Researcher: The target is a beta-lactamase-inhibitor-like PepSY-like domain-containing protein from unclassified Bacteroidota.

Target sequence: MSFSFLKKDHKSIPEFINLKLFTFFPRAINIEWNKNQNTFEALFYMDEVELIAKLNDKGELIEYKKNIRKNEIPETVRLKTCEHGEIMSAIAIYFGEKEHYEIIIRQKDLVRYLLILDSQGTLLEKRMV

Starting nanobody, numbered sequentially along the chain: QVQLQESGGGLVQAGGSLRVSCAASGRTISDLVTAWFRQAPGKEREFLAAMNLREATVYGDSVRGRFTISRDYAKNSVDLQLDGLRPEDTAVYYCAAFLPPYGPSLREPAVYWGQGTQVTVSS

Predicted complex (target, then binder):
């Protein structure tokens, strides 16, 4: 799954925000910034994985998302997801002390659904896509 | 743990150049996010430049185009070339190294500071 829809001109990003991103994601490359009011979002790659990170105007890391492979999904989450269909793609979302999983599944009739689960495998949202 | 030692400071005339160096021990420089800062008396510490593990660089607005960050792998150092120096560049120059955790983390990474090297630019 690609985050390319976040591409924006990187002008007006305070340079210390770039330093802060380096400190959280030390192998980040191809960094593209977007500014939303009081937050800065970076689209980048690290270790050939596409990520999005959100920092506040103090340079604190609020949230990040990363594409993950099927085998990187925690077993409890993966088992719950498989009850709904075949896993097509997965994004891990990290914020605070929590993590959620955004997973696209396909059922036998080829209909696709977006699932959002917490780290315990609790289904939070299911919608057709 | 990481230890950092700056060198190369001194007195230089306005318009001149100087190269400051930050030698690291305890870790290979290629495993560290490294940065240079400076602090003049009565002012807050100012960000100058940084380099990540992939050699991507970022510069502070006040020094863009005049300062250049680089690595010297033979010396295990991160260097800052200071060109077009002005009296207002007079400060103690500090290097810093950041060692983030191996896995993904929202935690602030460990930071190590050098003792600083004085750069004085005469008018």
């Amino acid at each position: 799954m690609s985050f390319s829809f976040l591409k924006k001109d990187h002008k007006s990003i305070p340079e210390f925000i770039n330093l802060k991103l380096f400190t959280f994601f030390p192998r980040a490359i191809n960094i593209e910034w977007n500014k939303n009011q009081n937050t800065f979002e970076a689209l980048f790659y690290m270790d050939e994985v596409e990520l999005i990170a959100k920092l506040n105007d103090k340079g604190e890391l609020i949230e990040y998302k990363k594409n993950i492979r099927k085998n990187e999904i925690p077993e409890t989450v993966r088992l719950k997801t498989c009850e709904h269909g075949e896993i097509m793609s997965a994004i891990a979302i990290y914020f605070g002390e929590k993590e959620h999983y955004e997973i696209i599944i396909r059922q036998k009739d080829l209909v696709r659904y977006l699932l959002i689960l917490d780290s315990q495998g609790t289904l939070l949202e299911k919608r057709m896509v | 743990q990481v230890q950092l030692q700056e060198s190369g400071g001194g007195l230089v005339q306005a318009g001149g150049s100087l190269r400051v160096s930050c030698a690291a021990s305890g870790r290979t420089i290629s495993d560290l996010v490294t940065a240079w800062f400076r602090q003049a008396p009565g002012k807050e510490r100012e960000f100058l430049a940084a380099m990540n593990l992939r050699e991507a660089t970022v510069y502070g607005d006040s020094v863009r185009g005049r300062f250049t960050i680089s690595r010297d792998y033979a010396k295990n150092s991160v260097d800052l070339q200071l060109d077009g120096l002005r009296p207002e560049d007079t400060a103690v120059y500090y290097c810093a190294a950041f060692l983030p955790p191996y896995g993904p983390s929202l935690r602030e990474p460990a930071v190590y500071w050098g003792q600083g090297t004085q750069v004085t630019v005469s008018s």

Modeller: All structures and outcomes here are computed predictions, with no experiment to confirm them.

Researcher: What does Y to R at position 102 do? That CDR3 tyrosine has no lasting contact with the target.

Modeller: The mutant comes out ahead in the prediction and becomes the parent. R102 finds no steady partner either. The binder's L106 picks up target I62, but nothing at position 102 explains the gain.

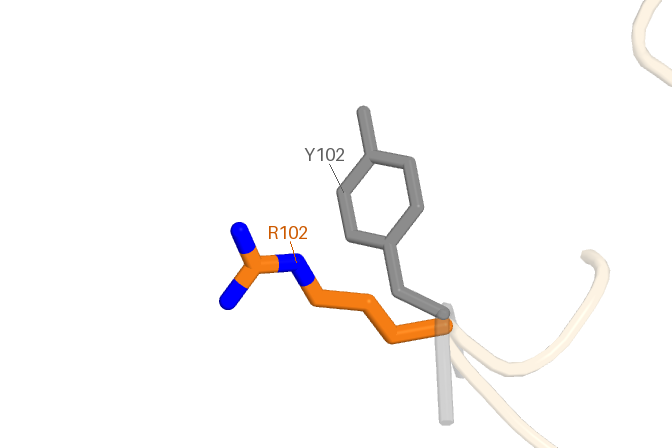
Y to R at position 102, with the old side chain gray and the new one orange; target residues, blue in the close-ups, are too distant to appear here. Dashes in these pictures mark polar contacts in a single prediction; the text counts only contacts that most of the models share.

Researcher: And P to S at position 100, where the CDR3 proline rests against target P26?

Modeller: Predicted binding is far weaker, so proline stays. No reliable bound arrangement emerges. A small polar serine may be a poor substitute for a nonpolar ring against P26.

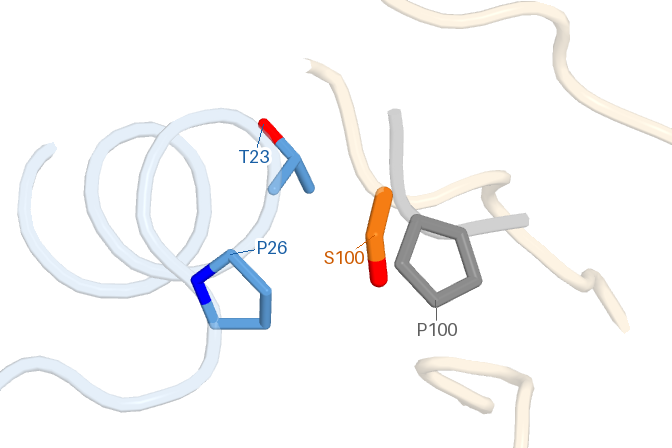
P to S at position 100, with target T23 and P26.

Researcher: In CDR2, R54 lies against target R27 and I29 and forms a salt bridge with D47. What about R to A at position 54?

Modeller: The prediction is essentially unchanged, and the parent is kept. Alanine touches only R27, and the binder's P109 loses target F24. Removing a positive charge near R27 may offset the lost salt bridge.

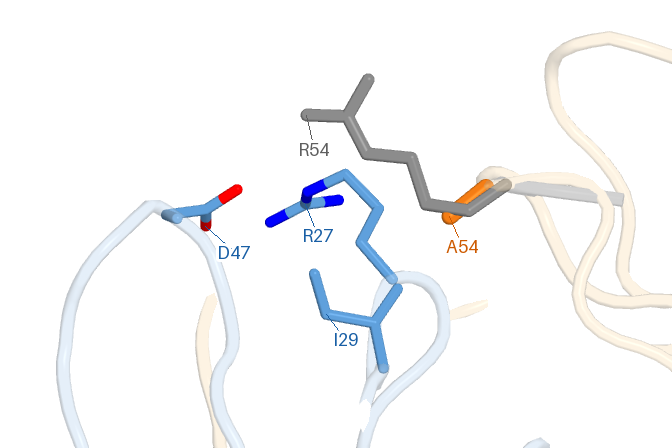
R to A at position 54, with target R27, I29 and D47.

Researcher: Suppose we combine A to L at position 50, N to E at position 52 and L to F at position 106.

Modeller: In the parent, A50 grazes target L19 and F22. N52 contacts target F22 and P26 and hydrogen-bonds to the backbone of P26 and A28. L106 covers target L61 through Y64, F95 and G96. This mutant is expected to be a much weaker binder and is dropped. It has no dependable pose. Disrupting the asparagine's hydrogen bonds is a plausible cause, but the mutations cannot be separated.

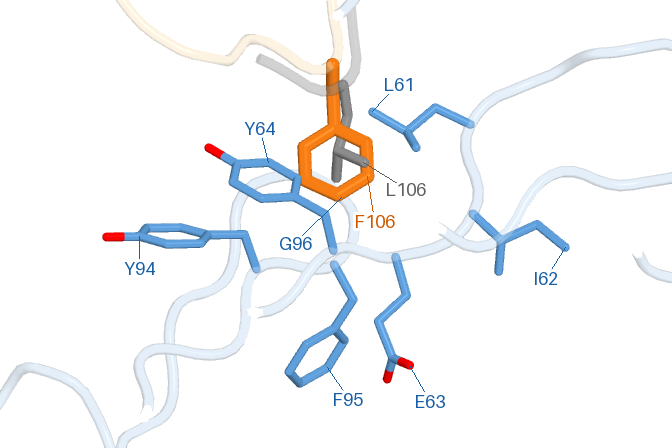
L to F at position 106, with target L61 through Y64 and Y94 through G96.

Researcher: The binder's F98, in CDR3, sits on the target's helical residues L19 and T23. How does F to Y at position 98 fare?

Modeller: It comes out far behind in the prediction, leaving the parent as it is. The only addition is a hydroxyl, and with no trustworthy pose, contacts cannot explain its cost in this sequence.

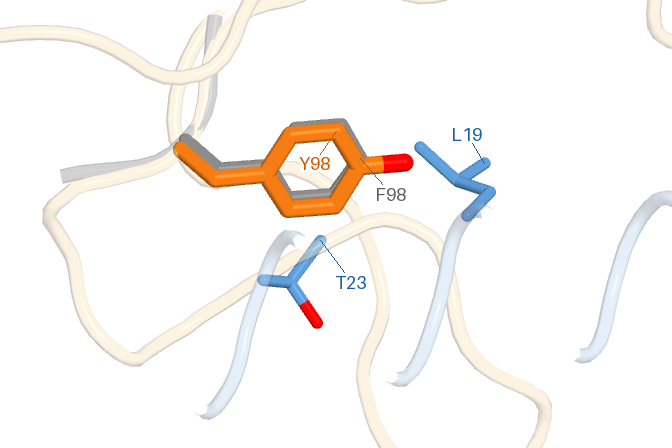
F to Y at position 98, laid onto the parent's pose, with target L19 and T23.

Researcher: What about V to Y at position 58, P to G at position 104 and R to Y at position 107?

Modeller: V58, in CDR2, meets target E15, N18 and F22. In CDR3, P104 contacts target F25, M46 and Y64, with a backbone hydrogen bond to Y64, while R107 brushes target F24. Predicted binding is weaker, so none is kept. Y58 retains the valine's partners and Y107 hydrogen-bonds to target E97, but G104 keeps only the backbone bond. Losing proline's packing and rigidity may contribute.

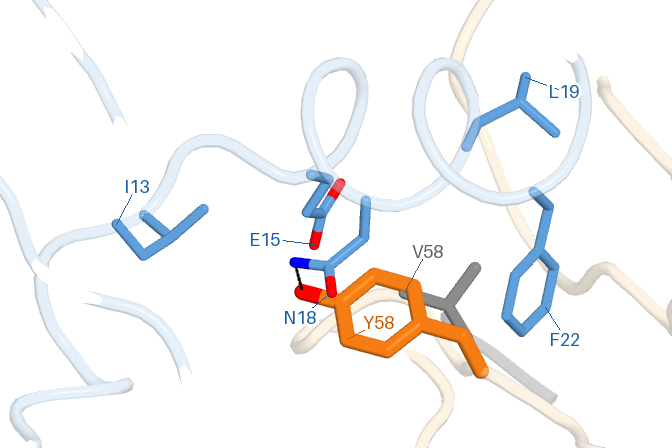
V to Y at position 58, with target residues including E15, N18 and F22.

Researcher: L106, in CDR3, lies across the target strands carrying Y64 and F95. What happens with L to W at position 106?

Modeller: It is about level with the parent in the prediction and is not adopted. Tryptophan adds target Y94 and a hydrogen bond to the G96 backbone. However, the binder's P104 loses its bond to target Y64, and P109 leaves target F24, so gains and losses may cancel.

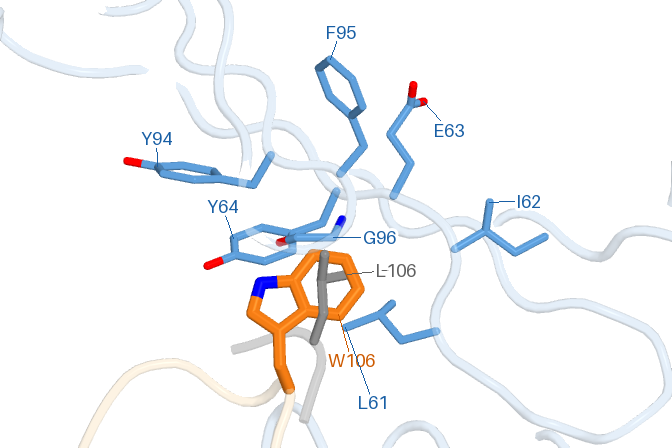
L to W at position 106, with target L61 through Y64 and Y94 through G96.

Researcher: Take L to Q at position 53, V to S at position 58 and F to L at position 98 together.

Modeller: L53, in CDR2, touches target P26 and R27, with a hydrogen bond between its backbone and that of P26. V58 and F98 cover the target helix around F22. Predicted binding is much weaker, and the parent stands. No credible complex forms in the model. Trimming so much nonpolar surface may be responsible, though no single mutation can be blamed.

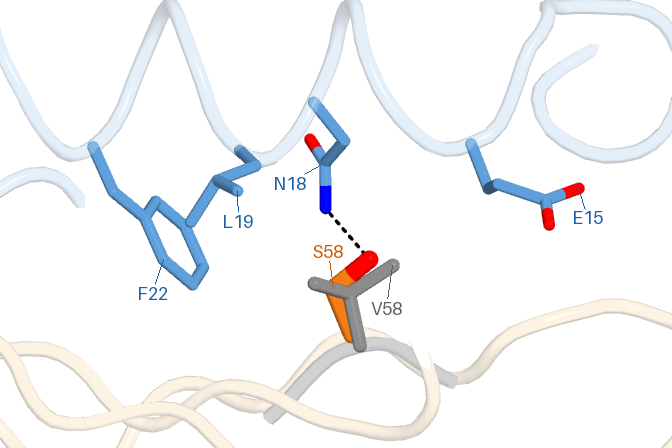
V to S at position 58, with target E15, N18, L19 and F22.

Researcher: And N to S at position 52, L to T at position 53 and L to T at position 106? The first two residues hold the target's P26 loop, and the third its strands.

Modeller: That mutant falls far behind in the prediction and is discarded. S52 keeps target F22 but loses both hydrogen bonds, and T53 keeps target P26 but loses R27. T106 bonds to the target's G96 backbone yet covers less of the strands, and the binder's P104 comes off target F25 and Y64. The shorter side chains probably loosen both regions.

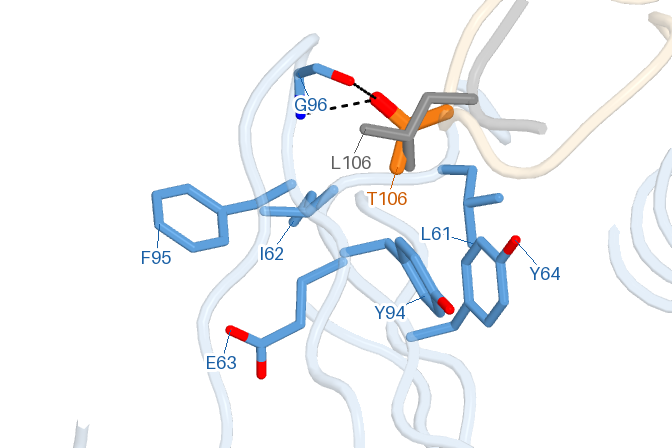
L to T at position 106, with target L61 through Y64 and Y94 through G96.

Researcher: What of F to L at position 98, P to F at position 100 and P to E at position 104? On the target, the first residue touches L19 and T23, the second P26, and the third F25, M46 and Y64.

Modeller: Predicted binding hardly changes, so the parent remains. The pose shifts: L98 and E104 only skim the target, while F100 lies on target T23 and P26. The binder's G103 gains a backbone hydrogen bond to target R27, and S105 meets target F25. These may compensate for lost packing, including some at binder L106.

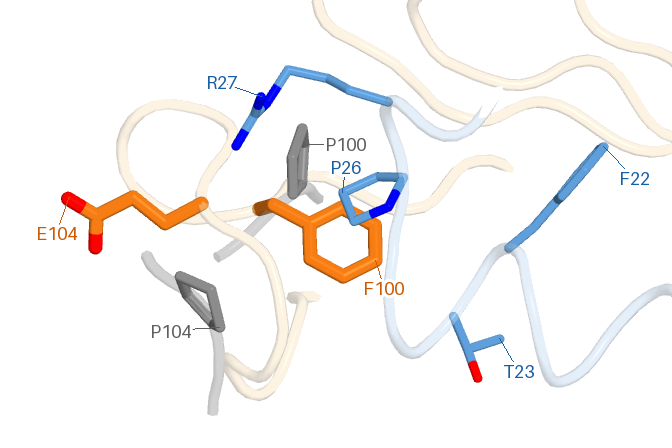
P to E at position 104 and P to F at position 100, with the parent laid onto the new pose beside target F22, T23, P26 and R27.

Researcher: Consider R to A at position 54, F to Y at position 98 and L to F at position 106. The old residues touch the target's R27 loop, helix and strands, respectively.

Modeller: This mutant is expected to be a stronger binder and becomes the parent. A54 keeps target R27, Y98 rests on target L19 and T23, and F106 reaches target Y94 while giving up G96. The binder's A50 also settles against target F22. A ring at 106 may suit its aromatic neighbours, but this comparison cannot assign credit. Since Y98 alone fares badly, its effect evidently depends on the surrounding sequence.

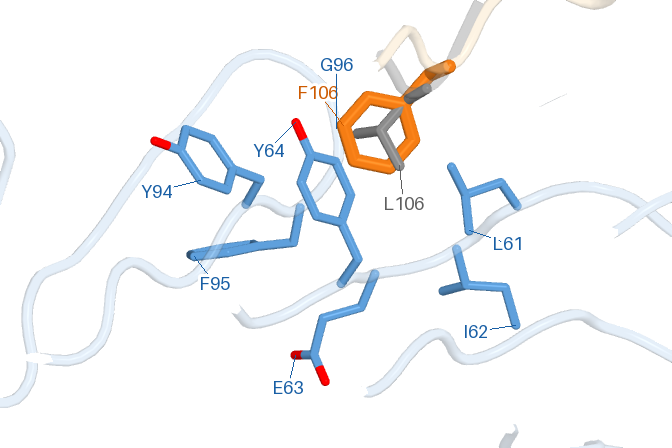
L to F at position 106, with target residues including Y64, Y94 and F95.

Researcher: What follows from Y to F at position 98, F to L at position 106 and A to I at position 110? Y98 and F106 make the contacts just described, and A110, in CDR3, has no steady partner.

Modeller: Predicted binding is far weaker, and the parent is retained. F98 keeps the same helix contacts, L106 regains target G96 but loses I62, E63 and Y94, and I110 makes no lasting contact. Reduced strand coverage probably contributes, although the isoleucine could also disturb the loop.

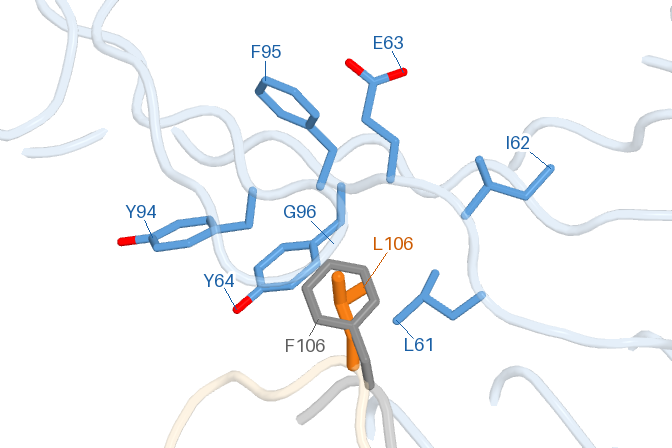
F to L at position 106, with target L61 through Y64 and Y94 through G96.

Researcher: How about R to W at position 107, where the arginine just grazes target F24?

Modeller: The prediction is about the same, so arginine stays. Tryptophan also only grazes F24, and a few contacts shift elsewhere in CDR3. This side chain seems peripheral to the interface.

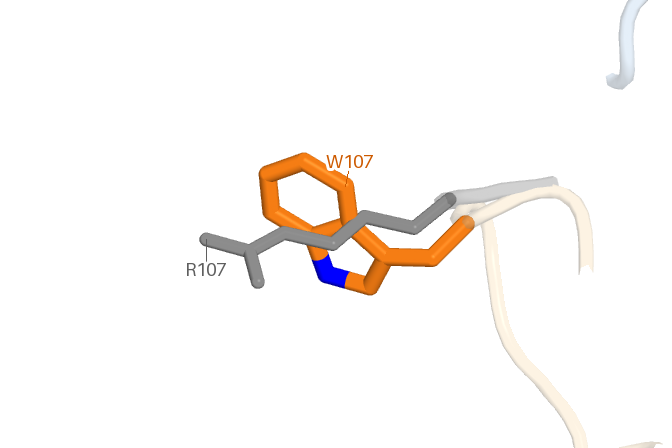
R to W at position 107, with no target residue near enough to draw.

Researcher: And M to E at position 51? That CDR2 methionine lightly touches target F22.

Modeller: The mutant is neither clearly ahead nor behind in the prediction and is not carried forward. Glutamate makes the same marginal contact, which suggests that the target senses little of this side chain.

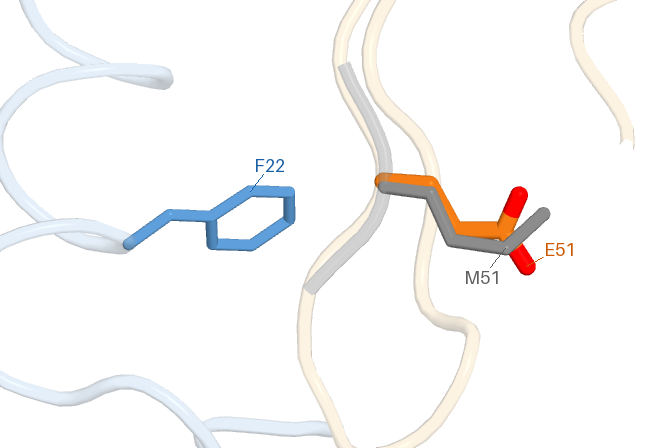
M to E at position 51, with target F22.

Researcher: What does F to L at position 106 do alone? The ring spans target L61 through Y64, Y94 and F95.

Modeller: The mutant is expected to be a weaker binder, so phenylalanine stays. Leucine regains target G96 but loses I62, E63 and Y94. This isolates a benefit of F106 in this parent, probably from its broader packing across the strands.

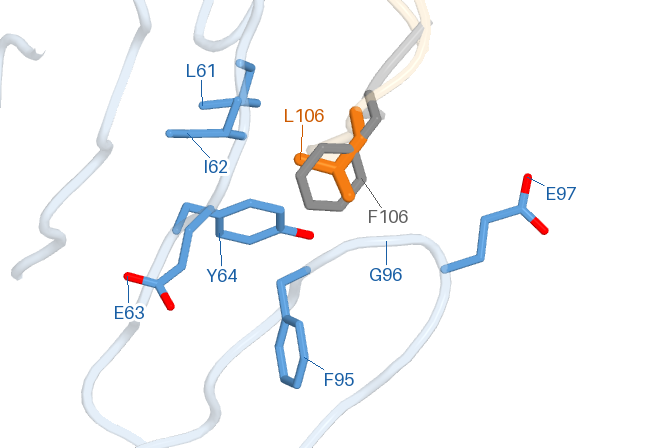
F to L at position 106, with target L61 through Y64 and F95 through E97.

Researcher: Which design is best overall?

Modeller: The one carrying R to A at position 54, F to Y at position 98, Y to R at position 102 and L to F at position 106. Its interface is confidently modelled, and its predicted binding is far stronger than the starting nanobody's.

Its sequence: QVQLQESGGGLVQAGGSLRVSCAASGRTISDLVTAWFRQAPGKEREFLAAMNLAEATVYGDSVRGRFTISRDYAKNSVDLQLDGLRPEDTAVYYCAAYLPPRGPSFREPAVYWGQGTQVTVSS

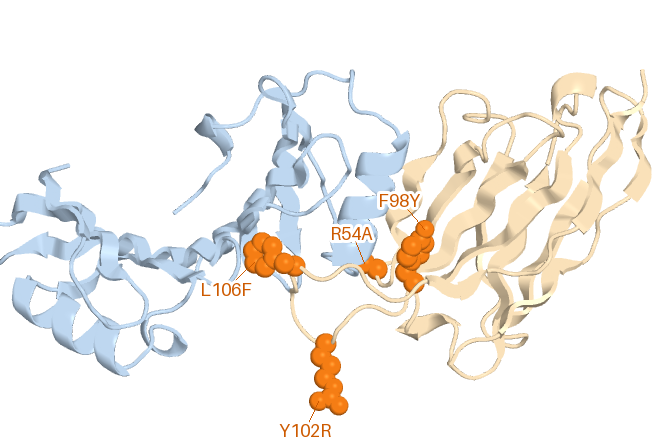
The whole final complex, with the target pale blue, the binder pale orange and the side chains that differ from the start as orange spheres.

Researcher: So what does this target want from a binder?

Modeller: The predictions favor largely nonpolar cover for the target helix at L19, F22 and T23, supplied by binder V33, F37, F47, V58 and a ring at 98. Nearby, binder E108 forms a salt bridge with target K20. At the target's P26 loop, they favor keeping the hydrogen bonds from binder N52 and L53 and a nonpolar residue at 100. On the strands around target Y64, Y94 and F95, they favor binder P104 and a large hydrophobic side chain at 106, with phenylalanine preferred to leucine in the final sequence.

Binder positions 51, 54 and 107 tolerate the single mutations tried. The predictions argue against serine at 100 and, less certainly because the mutations come in groups, against replacing N52 or putting polar side chains such as glutamine, serine or threonine at 53, 58 and 106. They support tyrosine at 98 only in the company of the other retained mutations.